# Refining a minibinder against a Shewanella MORN variant repeat protein

Our target is a MORN variant repeat protein from Shewanella.

Target sequence: MRLKWTIKRDREVVYTGTLKSMQLFTGMASLKETNGGLYGEGECINGVKVGPWCHYYKNGQKMSQMRFDADGLTHGESLLYHDNGVLWSRKMFDHGKLIELSQSFYDSGALESETHYDQKGRAKSIKEYFPSGELRHTMEFELGKLKHEQYYTL

Starting binder: EIKLSDLGDNFIAKITLIRKNGKVESSYSLIIEKDGVSTEKPMTLDEAKDFFSQFGVDVDKLLNNYASDLPEEGSSYEFELEPEDD

Modelled complex:
């Protein structure tokens, strides 16, 4: 049975072909929208994204920079950007598990949130901030269970 | 469990990833056309894993590869598998 595989991103077709052709693909890929706009590039092995990958907004600016291990799990630093080029998110992965620290940022560049993780990828603490830089919300966890929570006002 | 014998004359199997309320949500469905009648059946994740594995599609790897690339509310990926006519 010959099978058609279609991928849409934001409801626009970005791949159409046989399933077998996708599953056998090994090499450098350029992912393009139907209008020819590049939205992603990186390496595939047997149809799975591996190694470094970049994705782009329609205006051509970098949206994300990330890495995948040989099994297709996120591994290492993952960076996402607002469409104005300002860093939006930084995360660190160990073979698909969040580790160390995650940060998110307002499109002004101000820190929005910060999460520290244990070695099982569970949050140990979360701090959230107002755009002004002052604390808005804190949470502390013990083995994944919420132990302390506080809201702040300006 | 969905078996190949249940697919009828034609089918469309869908995987949808969408960022919604700050989270990436996944959903799965199967549209079967049999004797001119189309029916759509939602699938659980476990049912989808079983179904797509029959065609060599690893749903867990697909989720891992694509979910991290949905940064904005409402951004999405859709994957469709269907028989191809000559």
């Amino acid at each position: 049975m010959r099978l058609k595989w279609t991928i849409k991103r934001d409801r626009e077709v970005v791949y159409t072909g046989t399933l077998k052709s996708m599953q056998l693909f090994t090499g450098m890929a350029s992912l393009k929208e139907t209008n020819g706009g590049l939205y992603g590039e990186g390496e595939c092995i047997n149809g799975v994204k591996v190694g470094p990958w970049c994705h782009y907004y329609k205006n051509g600016q970098k949206m994300s920079q990330m890495r995948f291990d040989a099994d297709g799990l996120t591994h290492g630093e993952s960076l996402l950007y607002h469409d104005n080029g300002v860093l939006w998110s930084r995360k660190m992965f160990d073979h698909g598990k969040l580790i160390e620290l995650s940060q998110s940022f307002y499109d002004s560049g101000a820190l929005e949130s910060e999460t520290h993780y244990d070695q099982k990828g569970r949050a140990k603490s979360i701090k959230e901030y107002f755009p002004s830089g002052e604390l808005r919300h804190t949470m502390e966890f013990e083995l994944g269970k919420l132990k302390h929570e506080q809201y702040y006002t300006l | 469990e969905i078996k190949l014998s249940d697919l009828g004359d034609n089918f469309i199997a869908k995987i949808t990833l969408i960022r919604k309320n700050g989270k990436v949500e996944s959903s799965y469905s199967l549209i079967i056309e049999k004797d001119g009648v189309s029916t759509e059946k939602p699938m659980t994740l476990d049912e989808a894993k079983d179904f797509f594995s029959q065609f060599g599609v690893d749903v867990d790897k697909l989720l891992n590869n694509y979910a991290s690339d949905l940064p904005e509310e409402g951004s999405s990926y859709e994957f469709e598998l269907e028989p191809e006519d000559d």

Every structure here is computed, so each effect on binding is a prediction rather than a measurement.

## The binder's fourth strand and neighboring loops

We begin with E to A at position 80, in the binder's fourth strand. The glutamate pairs its backbone with target T6 and forms a salt bridge to target K8. The substitution is predicted to be binding-neutral. Alanine keeps the backbone hydrogen bond, so the bridge looks dispensable. The starting design remains our template, the best design so far.

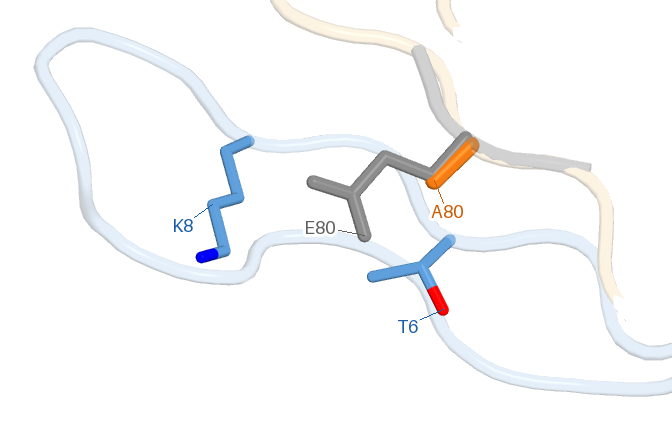
E to A at position 80 beside target T6 and K8, with the old side chain gray, the new one orange and target residues blue. Each close-up shows one of several predicted models, with close polar atoms joined by dashes; only those that persist from model to model count as bonds in the text.

Next comes L to M at position 70, a loop residue that only grazes target R9. In terms of predicted binding, this is an improvement over the template, and we carry M70 forward. Methionine finds no lasting partner on the target, and some contacts elsewhere disappear, so the contacts don't explain the gain.

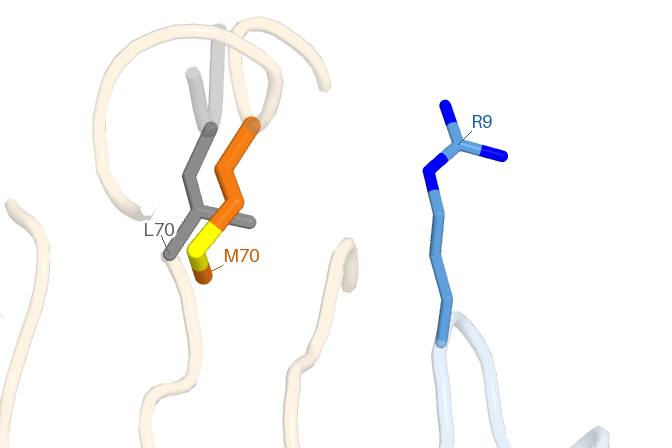
L to M at position 70, with target R9.

Now we evaluate E to K at position 78 with E to A at position 84. Their backbones pair with target K8 and R2, respectively, and E84 also salt-bridges to R2. The resulting binder is expected to be about as tight as the template, which stays. Both backbone bonds survive, and A84 gives up the bridge while touching target R2 and L3. Backbone pairing seems to matter more here than charge.

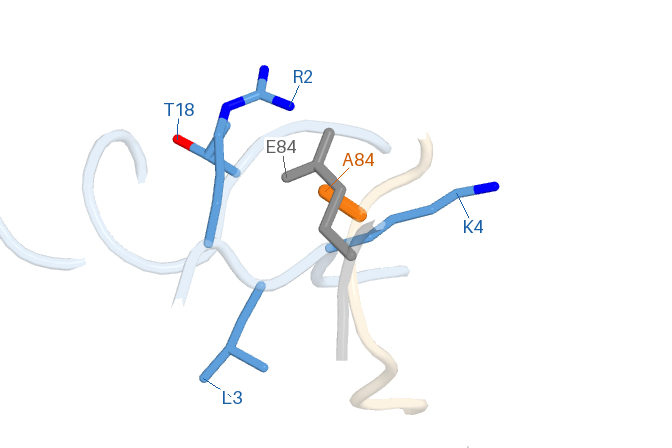
E to A at position 84, with target R2, L3, K4 and T18.

Take E to K at position 82, where glutamate rests against target K4 and pairs with its backbone. The computed verdict is neutral, so we keep the template. Both interactions persist, although two positive charges now sit close together. A new salt bridge from binder E78 to target K8 may compensate.

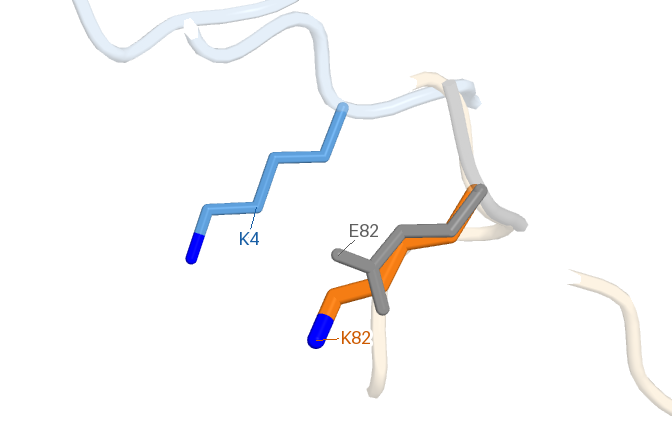
E to K at position 82, with target K4.

Just past the strand, we try E to T at position 84, replacing the salt-bridge partner of target R2. Following this substitution, predicted binding is essentially unaltered, and E84 stays. Threonine keeps the backbone bond and lies against target R2, L3 and K4, again suggesting that the charge is optional.

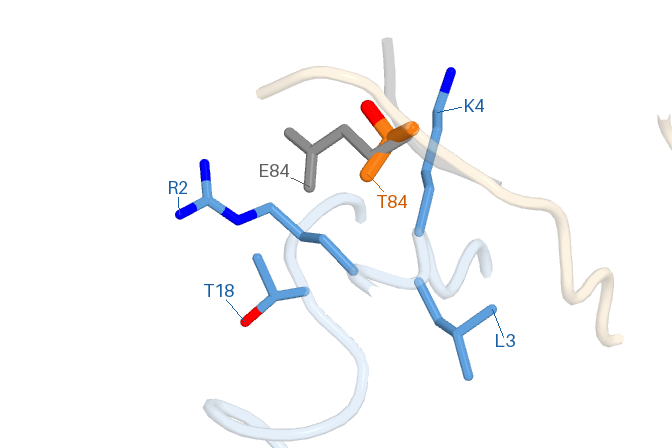
E to T at position 84, with target R2, L3, K4 and T18.

Our next trial combines S to N at position 76 with F to L at position 79. Serine hydrogen-bonds to target D10, while phenylalanine sits against target W5 and I7. The pair is a predicted loss for binding, and we drop it. Both new residues keep those partners, while contacts shift along the binder's second helix. This trial alone cannot assign the cost.

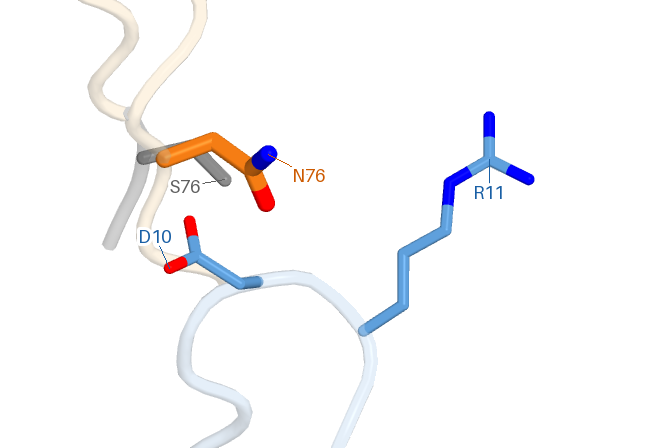
S to N at position 76, with target D10 and R11.

What about F to L at position 79 by itself, against the same target W5 and I7? In terms of modeled binding, it is a step backward from the template, so F79 stays. Leucine still reaches both partners, but binder N65 loses its hydrogen bonds to the backbones of target K49 and G72. A broad aromatic ring probably fills this hydrophobic site better and may help seat the nearby helix.

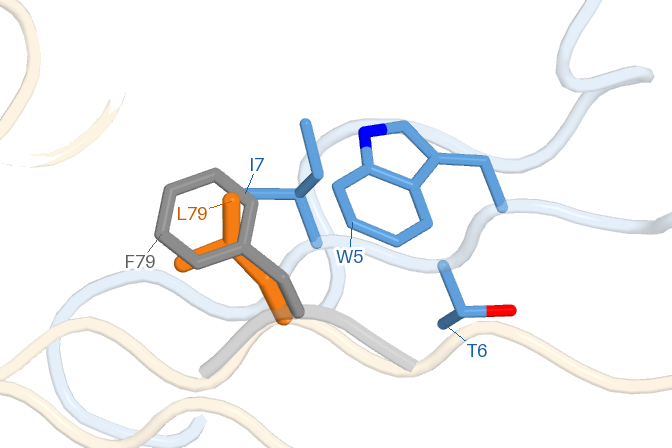
F to L at position 79, with target W5, T6 and I7.

Now it is E to F at position 84 that we evaluate, again replacing the glutamate beside target R2. The result is predicted to bind about as tightly as the template, which we retain. With the backbone bond intact, the ring spreads across target R2, L3, K4, G17 and T18. Touching more of the target need not improve a design.

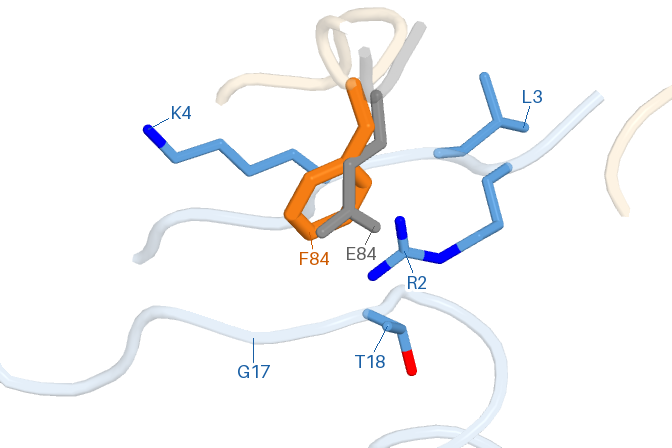
E to F at position 84, with target R2, L3, K4, G17 and T18.

## The surface around target M63, R9 and K49

We move to P to A at position 71, in the loop before the fourth strand, where proline touches target M63 and W88. The predicted verdict is favorable, and A71 joins the template. Alanine nestles against target M63 and L80, and new hydrogen bonds link binder N64 to target T74 and binder S68 to target K49. Freed from proline's rigid ring, the loop may settle more comfortably.

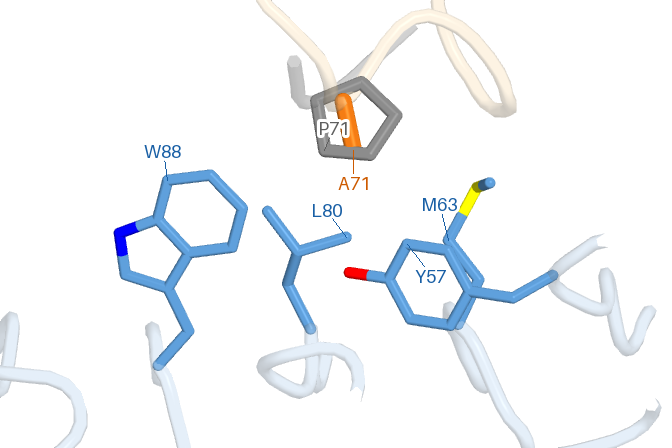
P to A at position 71, with target Y57, M63, L80 and W88.

Consider F to E at position 55 with Y to H at position 77. F55, in the first helix, touches target L3 and bonds through its backbone to target Q23; Y77 lies against target I7 and R9. Following these substitutions, computed binding is about the same, and we adopt neither. E55 preserves the old contacts. H77 loses I7 but keeps R9 and hydrogen-bonds to target Y39, possibly an even trade.

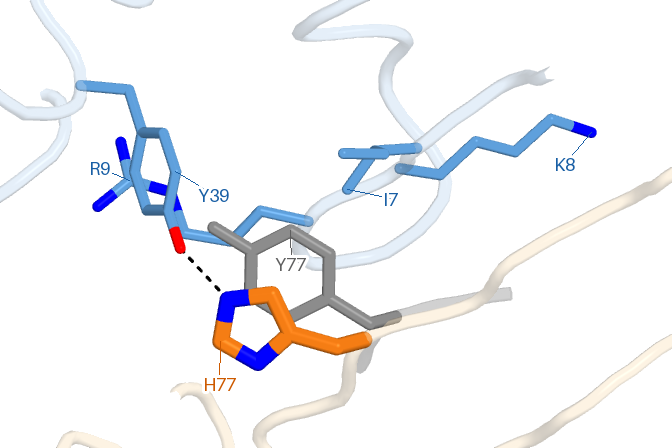
Y to H at position 77, with target I7, K8, R9 and Y39.

Then comes Y to K at position 77, replacing that same ring beside target I7 and R9. This is a large predicted loss for binding, so Y77 stays. Like histidine, lysine leaves I7 and bonds to target Y39. But it also loses R9 and brings a positive charge near target K49. The likely trouble is repulsion, together with the lack of a flat ring against the arginine.

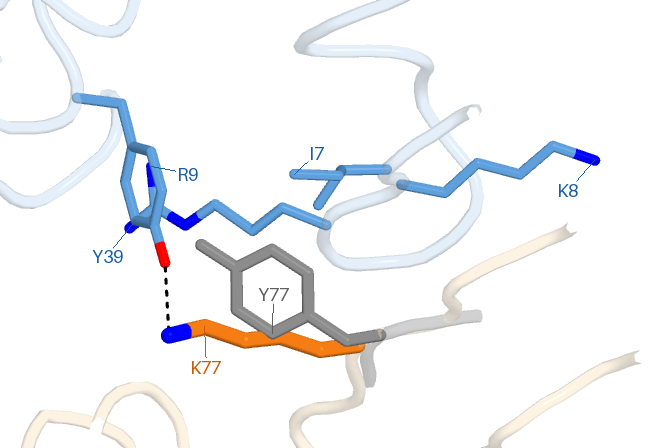
Y to K at position 77, with target I7, K8, R9 and Y39.

We now pair N to E at position 65 with E to M at position 84. N65, in the second helix, hydrogen-bonds to the backbones of target K49 and G72, while E84 bridges to target R2. In predicted binding, this is a step backward, and the template stands. E65 still touches K49 but loses its hydrogen bonds; M84 keeps its backbone pairing. Position 84 has been tolerant, so suspicion falls on E65, whose carboxylate cannot donate hydrogen bonds to backbone carbonyls.

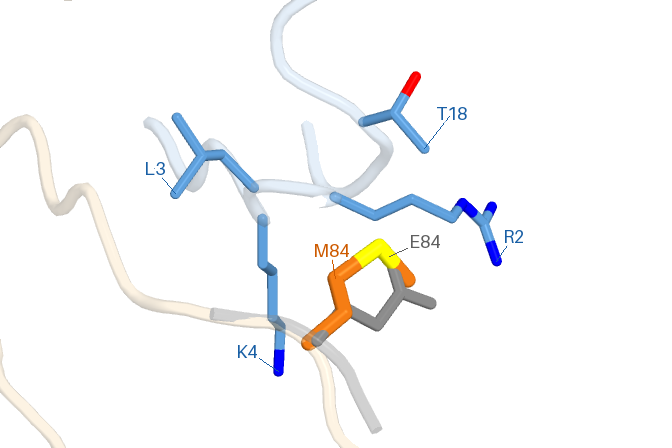
E to M at position 84, with target R2, L3, K4 and T18.

## Target W5 and the binder's helices and connecting loop

Here we evaluate F to L at position 79 with E to L at position 80, where the old residues meet target W5, I7 and the backbone of T6. The result is a predicted looser binder than the template, and we set it aside. Those contacts remain, and L80 also leans on T6. Losing the ring at 79 is the probable cost, since that substitution is unfavorable alone.

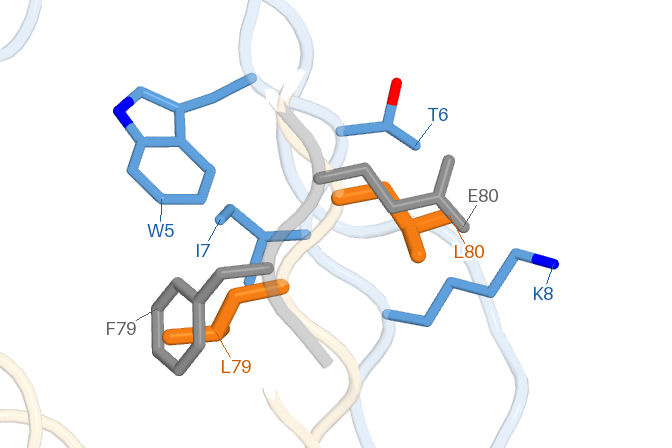
F to L at position 79 and E to L at position 80, with target W5, T6, I7 and K8.

In the second helix, we try L to H at position 62 with N to Q at position 65. Leucine touches target W5, and asparagine bonds to target K49 and G72. Looking at this pair, the predicted binding verdict is favorable, and both enter the template. H62 stays against W5. Q65 keeps the hydrogen bonds and reaches target V48, as binder K61 now does. A longer amide may add reach while remaining a donor, though we cannot credit either substitution separately.

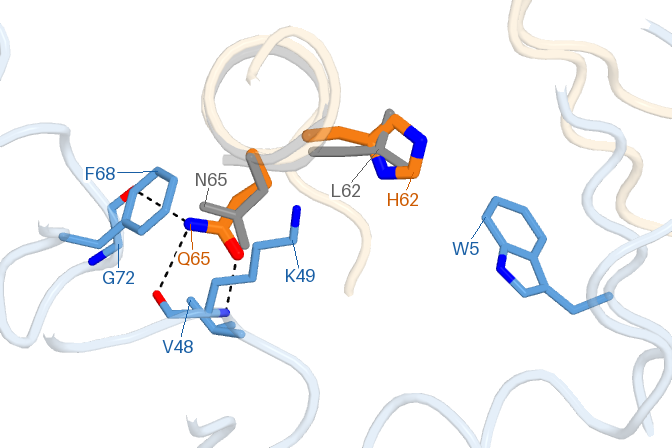
L to H at position 62 and N to Q at position 65, with target W5, V48, K49, F68 and G72.

Next are F to L at position 55 and A to E at position 71. The phenylalanine rests on target L3, and the alanine on target M63 and L80. Following these substitutions, predicted binding is sharply reduced, and we keep neither. L55 shifts to target L19. E71 leaves M63, lies against target L80 and W88, and salt-bridges to target K91. Putting a charge among hydrophobic residues may cost more than the bridge repays, but the lost L3 contact could also matter.

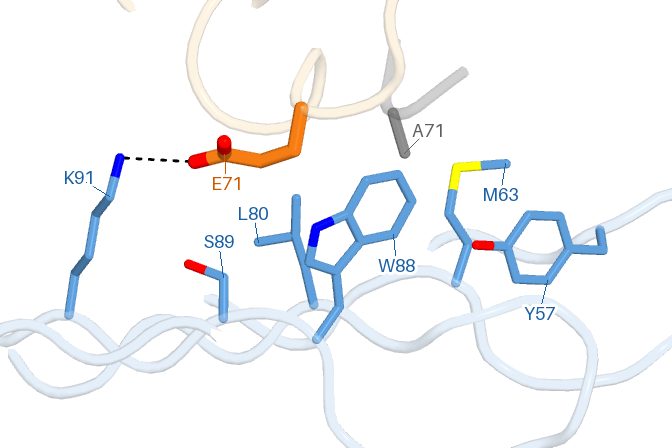
A to E at position 71, with target Y57, M63, L80, W88, S89 and K91.

We turn to S to Y at position 68. This loop serine hydrogen-bonds to target K49, H55 and S64, and touches target M66. The substitution is modeled as binding-neutral, so S68 stays. Tyrosine gives up the K49 and H55 bonds, covers target M66, F68, T74 and L80, and bonds to T74. The added packing may simply balance what is lost.

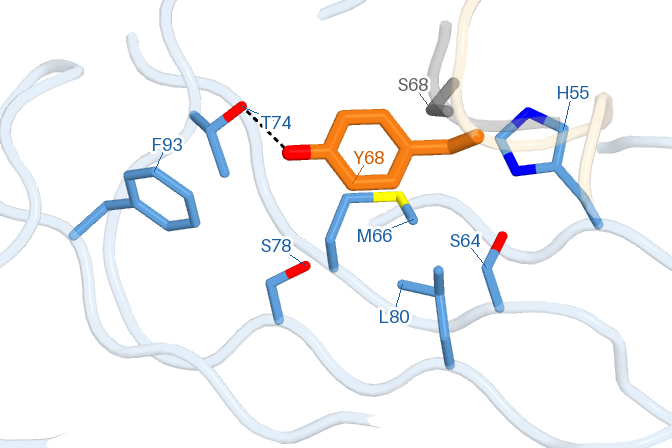
S to Y at position 68, with target H55, S64, M66, T74, S78, L80 and F93.

## The whole interface

Our best design carries H62, Q65, M70 and A71. It is predicted to bind far better than the start, with a confidently modeled interface.

Its sequence is: EIKLSDLGDNFIAKITLIRKNGKVESSYSLIIEKDGVSTEKPMTLDEAKDFFSQFGVDVDKHLNQYASDMAEEGSSYEFELEPEDD

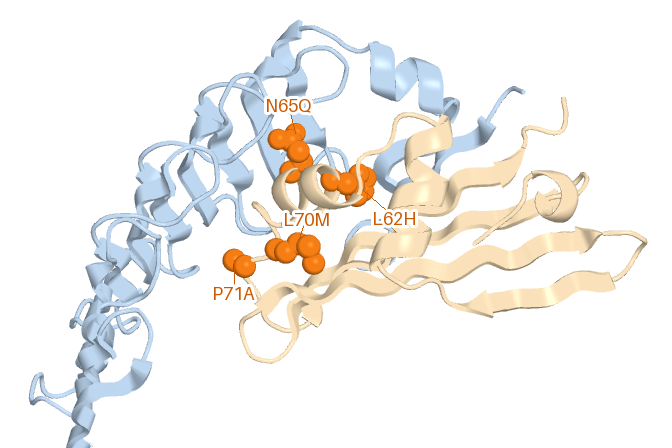
The whole final complex, with the target pale blue, the binder pale orange and side chains that differ from the start as orange spheres.

So what does this target want? The predictions favor a binder strand whose even positions, from 76 to 84, pair backbone to backbone with the target from D10 to R2. Side chains at 78, 80, 82 and 84 have latitude, and their salt bridges seem optional. The residues between them appear choosier: phenylalanine over leucine at 79, against target W5 and I7, and a ring at 77, against target R9.

Beyond the strand, the predictions favor an amide at binder position 65 that bonds to the target backbone, best seen as Q65 together with H62. They also favor alanine at 71, against target M63 and L80, and, for unclear reasons, methionine at 70. They argue against lysine at 77 and leucine at 79, and, less certainly because these come only in pairs, against glutamate at 65 or 71 and leucine at 55.